# Mutations in a nanobody against *Campylobacter* acyl carrier protein

Target, acyl carrier protein from *Campylobacter* (possibly one domain of it): MNTQELKELFKAIEREDIKESDTELLSSGKIDSLDIMALVAAIEKHFHQALKAEFIKAENFESFKSIQAMIKEAFGK

Starting nanobody, numbered sequentially along the chain: QVQLVESGGGLVQAGGSLRLSCAASGYTLSDFTSGWYRQAPGKERELVAGILYDGSYIYYADSVKGRFTISRDNAKNTVYLQMNSLKPEDTAVYYCAAKRRGLRPRTYWGQGTQVTVSS

Predicted complex (target, then binder):
């Protein structure tokens, strides 16, 4: 998943304020567990596939890079 | 003015059941993603179960999967957590949370309700 696609997912969950350059998203409190839940739902809708629970970890949601790496590992995309 | 009020906590024997309720006022729950968090003494607060604003996605922490069920009744503006097969490790203060959709999302919290599971 490329950066533009991930930006569209954040827009879909009404978090357009989240930027590619942001880091420590969860650690800093810029997003929370409810945001992660919404993002996971948007990811699953995008790929028409379930995201396995083993990928839903704090370290996987700290930046665009970590989210993209998780998606590549989970879906090969 | 958004308010969340939890109820249904208490003392229960291991293996028992409790049902938590979170009644919302000042808003319509269908505009909010809702969840139940818990915080045990000396531990970080964790999301236990969540339900997306349109109900299309439900989350459970691995530690409660198969034992807890989150649900929502939009007519009563209430979110529920049915807790079955309770264990002493489930002992915590349980908090209802709701996050409004929008560019400036805000999370609202209840005051918490104590759940104590005795062995």
């Amino acid at each position: 998943m490329n950066t533009q696609e991930l930006k569209e997912l954040f827009k879909a969950i009404e978090r357009e304020d989240i930027k590619e350059s942001d880091t420590e998203l969860l650690s800093s409190g810029k997003i929370d567990s409810l945001d992660i839940m919404a993002l996971v739902a948007a990811i699953e809708k995008h790929f028409h596939q379930a995201l396995k629970a083993e990928f839903i970890k704090a370290e996987n949601f700290e930046s665009f890079k970590s989210i993209q790496a998780m998606i590549k590992e989970a879906f090969g995309k | 003015q958004v308010q969340l009020v939890e109820s249904g906590g208490g003392l229960v024997q291991a293996g028992g059941s409790l049902r938590l309720s979170c009644a919302a006022s000042g808003y319509t729950l269908s505009d909010f993603t809702s969840g139940w968090y818990r915080q045990a003494p000396g531990k970080e607060r964790e999301l236990v179960a969540g339900i997306l604003y349109d109900g299309s996605y439900i989350y459970y922490a691995d530690s409660v999967k198969g034992r807890f069920t989150i649900s929502r009744d939009n007519a009563k503006n209430t979110v529920y957590l049915q807790m079955n097969s309770l264990k002493p490790e489930d002992t915590a203060v349980y908090y209802c949370a709701a996050k409004r959709r929008g560019l400036r999302p805000r999370t609202y919290w209840g005051q918490g309700t104590q759940v104590t599971v005795s062995s």

Every statement about binding here is inferred from computed structures; nothing has been measured.

## Threonine 28 to serine, arginine 101 to methionine, leucine 103 to proline

The first step combines three mutations, one in CDR1 and two in CDR3, and the modelled interface improves plainly over the starting design. Arg101 packs against the target's Glu14 and forms a salt bridge with it. Met101 instead reaches the target's Ile13, Ala38 and Ala41, where an uncharged, flexible side chain plausibly fits better than a charged one. Leu103 makes only light contacts and Pro103 makes none that last, while residue 28 has no steady contact in either form. The binder also shifts on the target, so the gain belongs to the set. All three mutations enter the baseline.

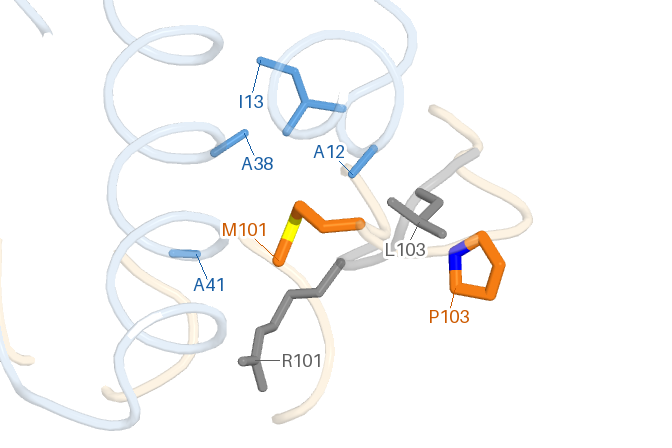
Arginine 101 to methionine and leucine 103 to proline, near the target's Ala12, Ile13, Ala38 and Ala41, with old side chains in gray, new ones in orange and the target's residues in blue. Each close-up shows one of several predicted models, with close polar atoms joined by dashes; the text follows the consensus of the predictions, so the two can differ.

## Glycine 35 to tryptophan, isoleucine 51 to tryptophan, methionine 101 to phenylalanine

This triple mutant is predicted to bind far more weakly than the baseline, and the model no longer places it on the target with confidence. In the baseline, Gly35 in CDR1 lightly touches the target's Leu34, Ile51 in CDR2 is equally light on Met37, and Met101 packs on Ile13, Ala38 and Ala41. All three replacements are bulky aromatics, which may simply be too large here, though the step cannot say which does the harm. The baseline is unchanged.

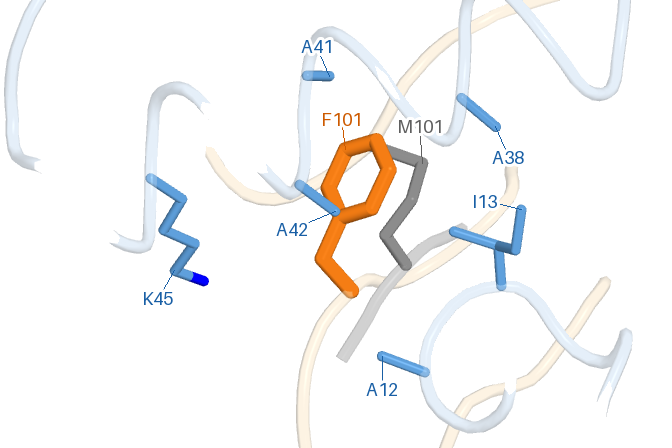
Methionine 101 to phenylalanine, with the target's Ala12, Ile13, Ala38, Ala41, Ala42 and Lys45.

## Lysine 99 to histidine, glycine 102 to glutamine, proline 105 to threonine

Three CDR3 mutations together make a variant that underperforms the baseline by a wide margin in silico, again without a reliable pose. In the baseline, the side chain of Lys99 hydrogen-bonds to the backbone of the target's Ile13, forms a salt bridge with Asp35 and packs on Ala38. Gly102 pairs backbone to backbone with Ala12, and Pro105 packs on Ala12, Ile13 and Glu14. Histidine is mostly uncharged at neutral pH, so a weakened attraction to Asp35 is one likely cost. None of the three is kept.

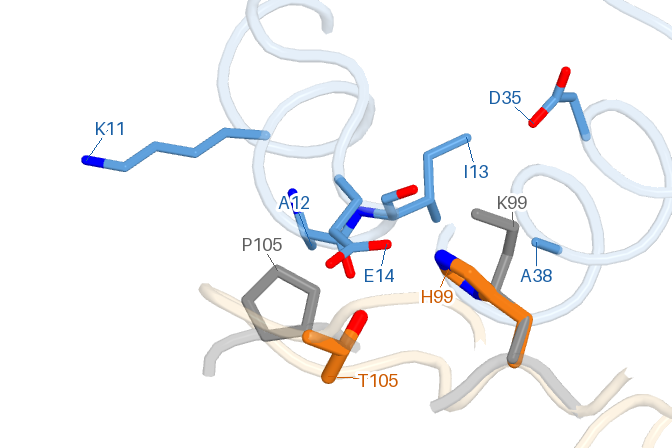
Lysine 99 to histidine and proline 105 to threonine, with the variant laid onto the baseline's pose near the target's Lys11, Ala12, Ile13, Glu14, Asp35 and Ala38.

## Leucine 52 to isoleucine, tyrosine 53 to arginine

With these two CDR2 mutations, the predicted binding is essentially level with the baseline. Leu52 packs on the target's Met37; Ile52 does too, and adds Ala41. Tyr53 packs on Ala41 and hydrogen-bonds to Glu44, whereas Arg53 forms a salt bridge with Glu14 and packs against it. The pose shifts, and Tyr37 exchanges a hydrogen bond with Asp32 for one with Ser33. Gains and losses appear to offset each other. With no improvement to carry forward, the baseline keeps Leu52 and Tyr53.

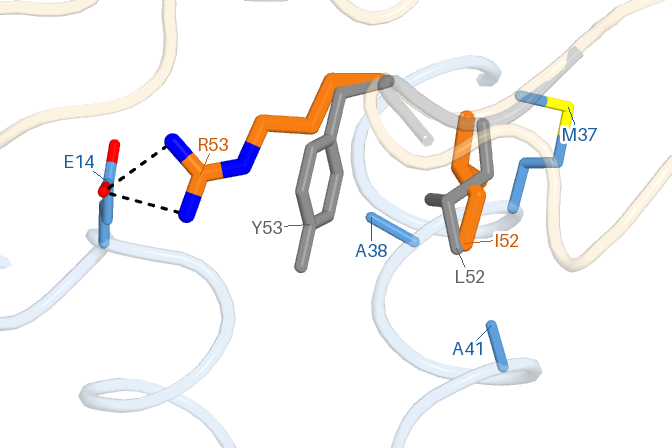
Leucine 52 to isoleucine and tyrosine 53 to arginine, with the old binder laid onto the new pose near the target's Glu14, Met37, Ala38 and Ala41.

## Glycine 35 to valine, glycine 102 to arginine, threonine 107 to lysine

The modelled interface deteriorates severely, and its placement becomes unreliable. In the baseline, Gly35 only grazes the target's Leu34, Gly102 shares a backbone-to-backbone hydrogen bond with Ala12, and Thr107 in CDR3 hydrogen-bonds to Glu14 through both its backbone and its side chain. Two of the mutations put side chains where glycine has none, and crowding is a reasonable suspicion. A lysine near Glu14 should be electrostatically welcome, so charge does not account for the result. All three mutations are dropped.

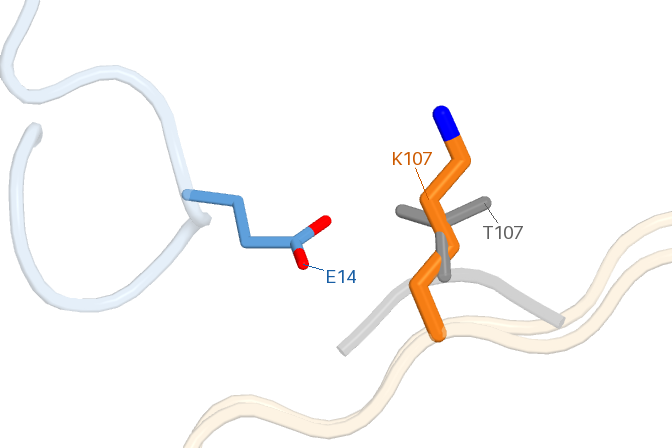
Threonine 107 to lysine, with the variant laid onto the baseline's pose near the target's Glu14.

## Threonine 33 to asparagine, serine 34 to methionine

This CDR1 pair is expected to be a plainly stronger binder than the baseline. The direct contacts are modest: Thr33 packs on the target's Leu34 and Met37, while Asn33 touches Leu34, Met37 and Ala38 only lightly. Ser34 brushes Leu34, and Met34 brushes Leu34 and Met37. The pose shifts too, so that Leu52 regains packing on Ala38 and Tyr57 on Ala41, while Tyr37 loses its hydrogen bond to Asp32. The better-seated CDR2 may matter more than the new side chains' own contacts. Both mutations join the baseline.

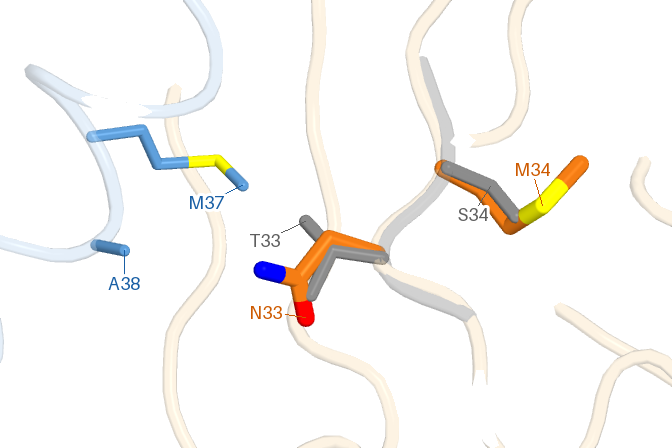
Threonine 33 to asparagine and serine 34 to methionine, with the old binder laid onto the new pose near the target's Met37 and Ala38.

## Glycine 50 to arginine, glycine 102 to histidine

Replacing these two glycines, one in CDR2 and one in CDR3, is predicted to weaken binding greatly, and the model loses confidence in the pose. Gly50 sits lightly against the target's Met37, and the backbone of Gly102 hydrogen-bonds to Glu14. Both replacements are much larger than glycine, so lack of room is the simplest inference, although the two effects cannot be separated. The baseline retains both glycines.

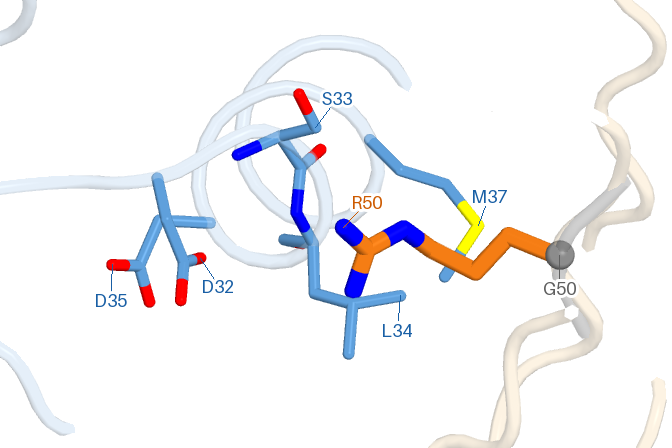
Glycine 50 to arginine, with the variant laid onto the baseline's pose near the target's Asp32, Ser33, Leu34, Asp35 and Met37.

## Lysine 99 to asparagine, glycine 102 to lysine

This CDR3 pair falls far behind the baseline in silico, although here the model still resolves the contacts. Lys99 forms salt bridges with the target's Asp32 and Asp35 and packs on both, as well as on Leu34, despite the like charge of nearby Arg15. Asn99 keeps the packing on Leu34 and a hydrogen bond to Asp35, but being neutral it forms no salt bridge, which probably contributes to the loss. Gly102 gives up its backbone hydrogen bond to Glu14, and Lys102 finds no steady partner. Neither mutation is carried forward.

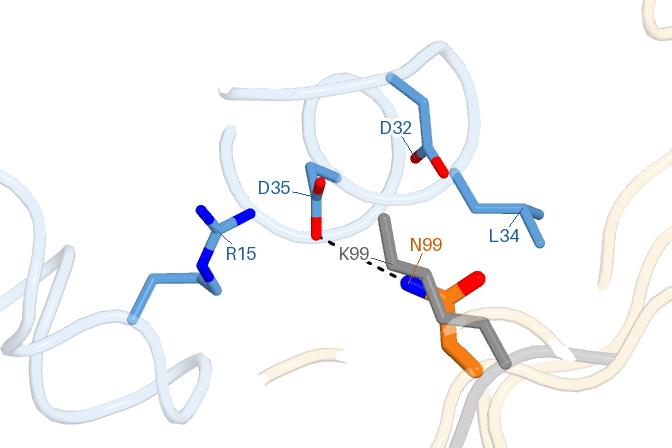
Lysine 99 to asparagine, near the target's Arg15, Asp32, Leu34 and Asp35.

## Glycine 35 to tryptophan, tyrosine 57 to tryptophan, glycine 102 to aspartate

The triple mutant is expected to be a much weaker binder, with no dependable placement. Tyr57 in CDR2 packs on the target's Met37 and Ala41, Gly35 lies lightly on Leu34, and Gly102 makes its backbone hydrogen bond to Glu14. Tryptophan is aromatic like tyrosine, so loss of aromaticity at position 57 is not the explanation; added bulk at the glycines may be. The baseline stands.

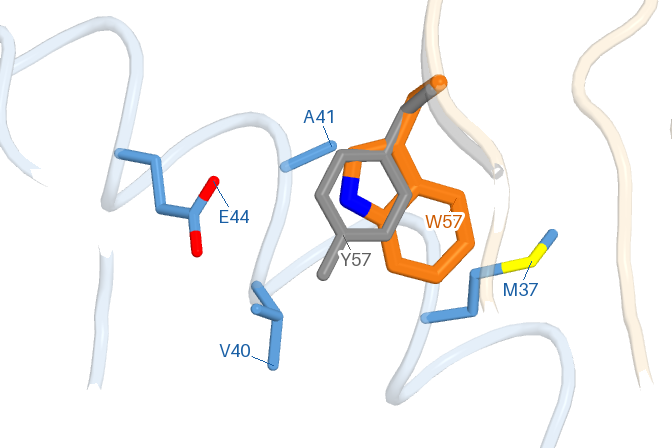
Tyrosine 57 to tryptophan, with the variant laid onto the baseline's pose near the target's Met37, Val40, Ala41 and Glu44.

## Proline 105 to alanine

This single CDR3 mutation plainly outperforms the baseline in silico, and the effect is its own. Pro105 packs on the target's Arg15, whereas Ala105 has no steady contact. Elsewhere, Met101 gains packing on Ala38 and Pro103 on Asp17, while Lys99 loses packing on Asp35 and Gly102 loses its backbone hydrogen bond to Glu14. This mixed exchange does not clearly explain the improvement. Ala105 becomes part of the baseline.

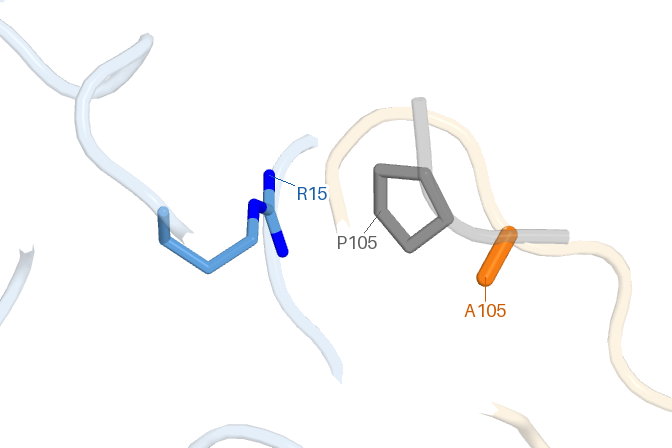
Proline 105 to alanine, near the target's Arg15.

## Methionine 34 to tyrosine, isoleucine 51 to leucine, lysine 99 to aspartate

The predicted binding drops sharply, and the pose can no longer be trusted. Met34 and Ile51 make only light contacts in the baseline, the first with the target's Leu34 and Met37, the second with Met37. Lys99 has salt bridges with Asp32 and Asp35. Aspartate reverses the charge at position 99 and would be repelled by both acids, a likely contributor, though the other two mutations may add to the damage. The baseline remains as it was.

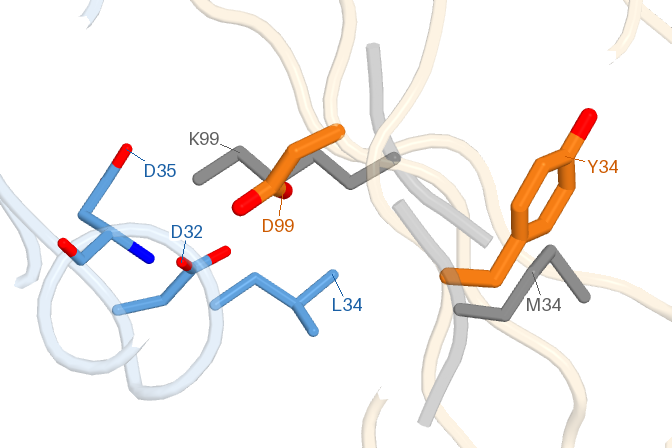
Lysine 99 to aspartate and methionine 34 to tyrosine, near the target's Asp32, Leu34 and Asp35.

## Glycine 35 to tyrosine, glycine 50 to valine, leucine 52 to isoleucine

These mutations together produce a large deterioration in the modelled interface, with no reliable pose. Gly35 and Gly50 lightly touch the target's Leu34 and Met37 respectively, and Leu52 packs on Met37 and Ala38. Since isoleucine 52 was tolerated in an earlier pairing, the new bulk at the two glycines is the likelier problem, but this remains an inference. All three positions revert to the baseline residues.

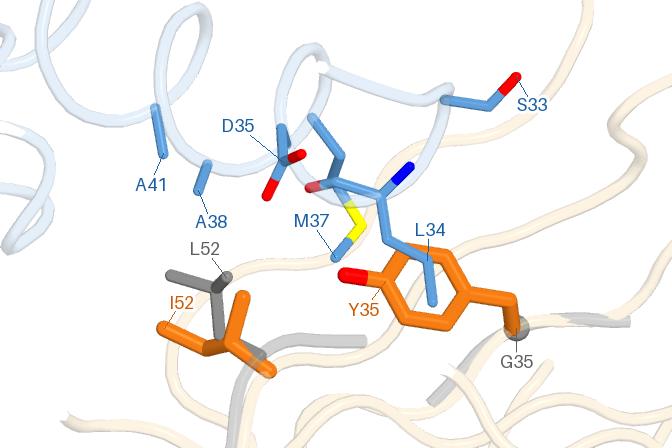
Leucine 52 to isoleucine and glycine 35 to tyrosine, with the variant laid onto the baseline's pose near the target's Ser33, Leu34, Asp35, Met37, Ala38 and Ala41.

## Asparagine 33 to isoleucine

Tested alone, this CDR1 mutation makes the predicted binding much weaker. Asn33 rests lightly on the target's Leu34, Met37 and Ala38, and Ile33 packs on the same three more fully. Yet the pose shifts: Leu52 loses Ala38, Tyr57 loses Ala41 and Tyr59 trades Met37 for Ser33, while Tyr37 gains contact with Asp32. Greasy contact gained at position 33 apparently does not repay what CDR2 loses. Asn33 stays.

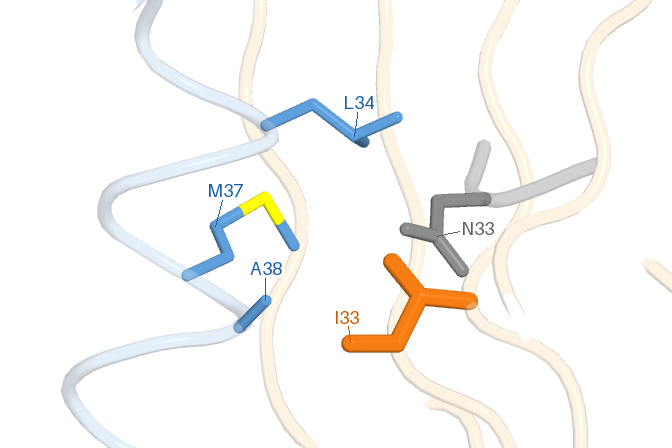
Asparagine 33 to isoleucine, near the target's Leu34, Met37 and Ala38.

## Alanine 97 to proline, glycine 102 to isoleucine

This CDR3 pair is predicted to bind far more weakly than the baseline. Residue 97 grazes the target's Leu34 in either form. Gly102 lightly touches Ile13, Glu14 and Arg15, and Ile102 keeps only the touch on Glu14. Around them, Lys99 loses packing on Asp32, Met101 loses Ala38, and Pro103 moves from Asp17 to Glu14. Proline's rigidity may disturb the loop, but the pair does not isolate it. The baseline is retained.

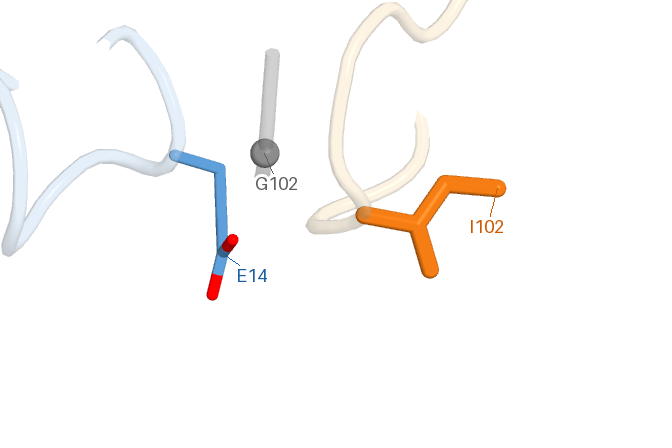
Glycine 102 to isoleucine, with the old binder laid onto the new pose near the target's Glu14.

## Glycine 35 to proline, tyrosine 57 to isoleucine

The variant underperforms heavily in silico, and the model cannot settle on a pose. Tyr57 packs on the target's Met37, Ala41 and Glu44; Gly35 has its usual light contact with Leu34. Isoleucine is smaller than tyrosine and has no ring, so it probably covers less of this surface, while proline may strain CDR1. Both mutations are discarded.

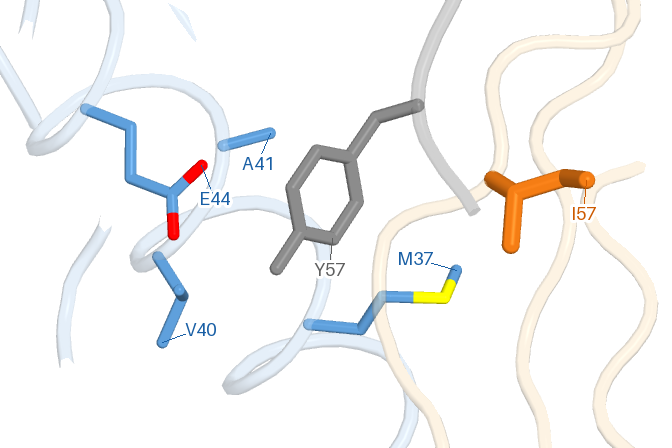
Tyrosine 57 to isoleucine, with the variant laid onto the baseline's pose near the target's Met37, Val40, Ala41 and Glu44.

## Alanine 97 to tyrosine

On its own, this CDR3 mutation is expected to give a far weaker binder. That is instructive, because the local contacts look richer: Ala97 only brushes the target's Leu34, whereas Tyr97 packs on Leu34 and Asp32 and hydrogen-bonds to Asp32. Asn33 and Lys99 gain packing as well, and the one listed loss is that of Met101 on Ala38. The contacts do not adequately explain the result. Ala97 is kept.

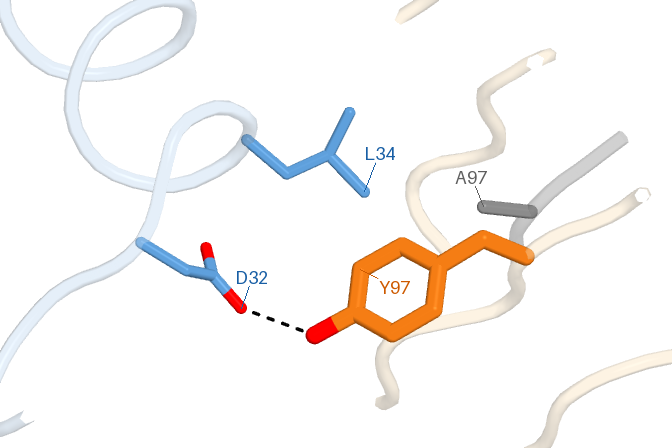
Alanine 97 to tyrosine, near the target's Asp32 and Leu34.

## Glycine 35 to valine, lysine 99 to asparagine, methionine 101 to tyrosine

The modelled interface deteriorates badly and loses its defined pose. Lys99 holds salt bridges with the target's Asp32 and Asp35, Met101 packs on Ile13, Glu14 and Ala38, and Gly35 touches Leu34. Asparagine cannot supply lysine's positive charge, a probable part of the loss, but the separate contributions stay unresolved. Nothing is carried forward.

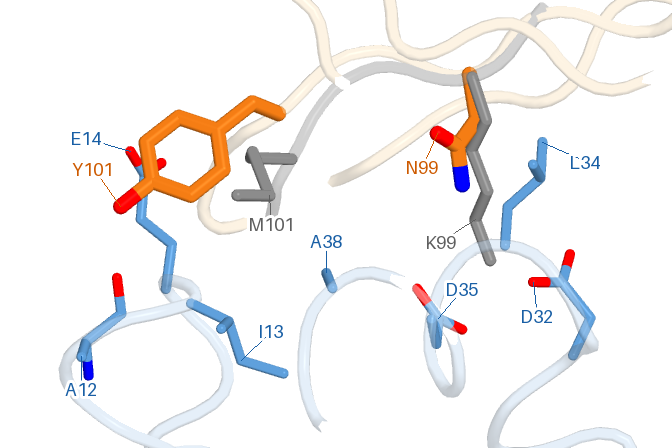
Methionine 101 to tyrosine and lysine 99 to asparagine, with the variant laid onto the baseline's pose near the target's Ala12, Ile13, Glu14, Asp32, Leu34, Asp35 and Ala38.

## Glycine 50 to asparagine, tyrosine 57 to valine, glycine 102 to aspartate

This combination, too, is predicted to bind much more weakly, with no confident placement. Tyr57 packs on the target's Met37, Ala41 and Glu44, and the two glycines make light contacts, Gly50 with Met37 and Gly102 with Ile13, Glu14 and Arg15. Valine is too small to replace tyrosine's reach, which may account for some of the decline. The baseline is left intact.

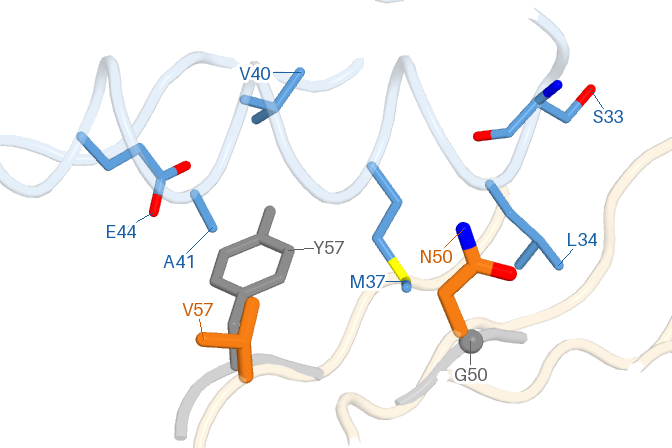
Tyrosine 57 to valine and glycine 50 to asparagine, with the variant laid onto the baseline's pose near the target's Ser33, Leu34, Met37, Val40, Ala41 and Glu44.

## The best design

The best design is the baseline reached with proline 105 to alanine. It carries Ser28, Asn33, Met34, Met101, Pro103 and Ala105, and is predicted to bind far more tightly than the starting nanobody, through an interface modelled with moderate confidence.

Best nanobody: QVQLVESGGGLVQAGGSLRLSCAASGYSLSDFNMGWYRQAPGKERELVAGILYDGSYIYYADSVKGRFTISRDNAKNTVYLQMNSLKPEDTAVYYCAAKRMGPRARTYWGQGTQVTVSS

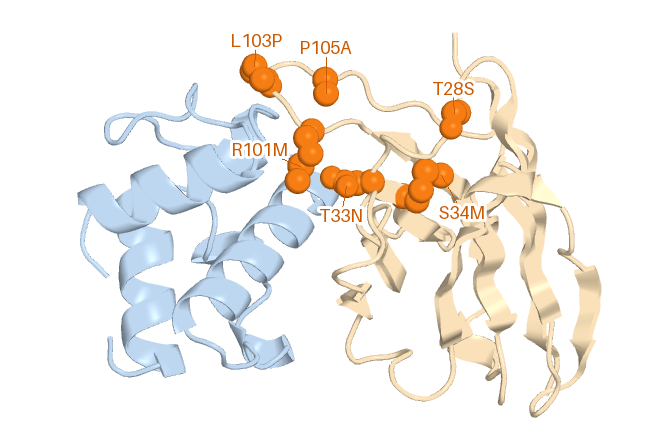
The whole complex of the best design, with the target in pale blue, the binder in pale orange and the side chains that differ from the start as orange spheres.

## What this target wants from a binder

The predictions favor a binder that covers the target's apolar helical surface and answers its acidic residues. Leu47, Leu52, Tyr57 and Tyr59 carry the apolar part, mostly on the target's Leu34, Met37, Ala38 and Ala41. Position 52 appears to accept leucine or isoleucine. At 57, tyrosine is the safest choice: tryptophan, isoleucine and valine all accompany large losses, though never alone.

Position 99 favors lysine, facing the target's Asp32 and Asp35; histidine, asparagine and aspartate each appear only in much weaker combinations. Position 101 favors methionine near Ile13 and Ala38, while phenylalanine and tyrosine occur only in failing sets. Thr107 supplies a hydrogen bond to Asp32.

Glycines 35, 50 and 102 are best left alone. Every variant that replaces one is predicted to be far worse, whatever the new side chain, but always alongside another mutation. The clearest warnings come from single mutations: isoleucine at 33 and tyrosine at 97 both add local contact and both greatly weaken the predicted binding. Alanine at 105 improves it while giving up a contact. More contact at one residue is therefore a poor guide unless the rest of the interface holds.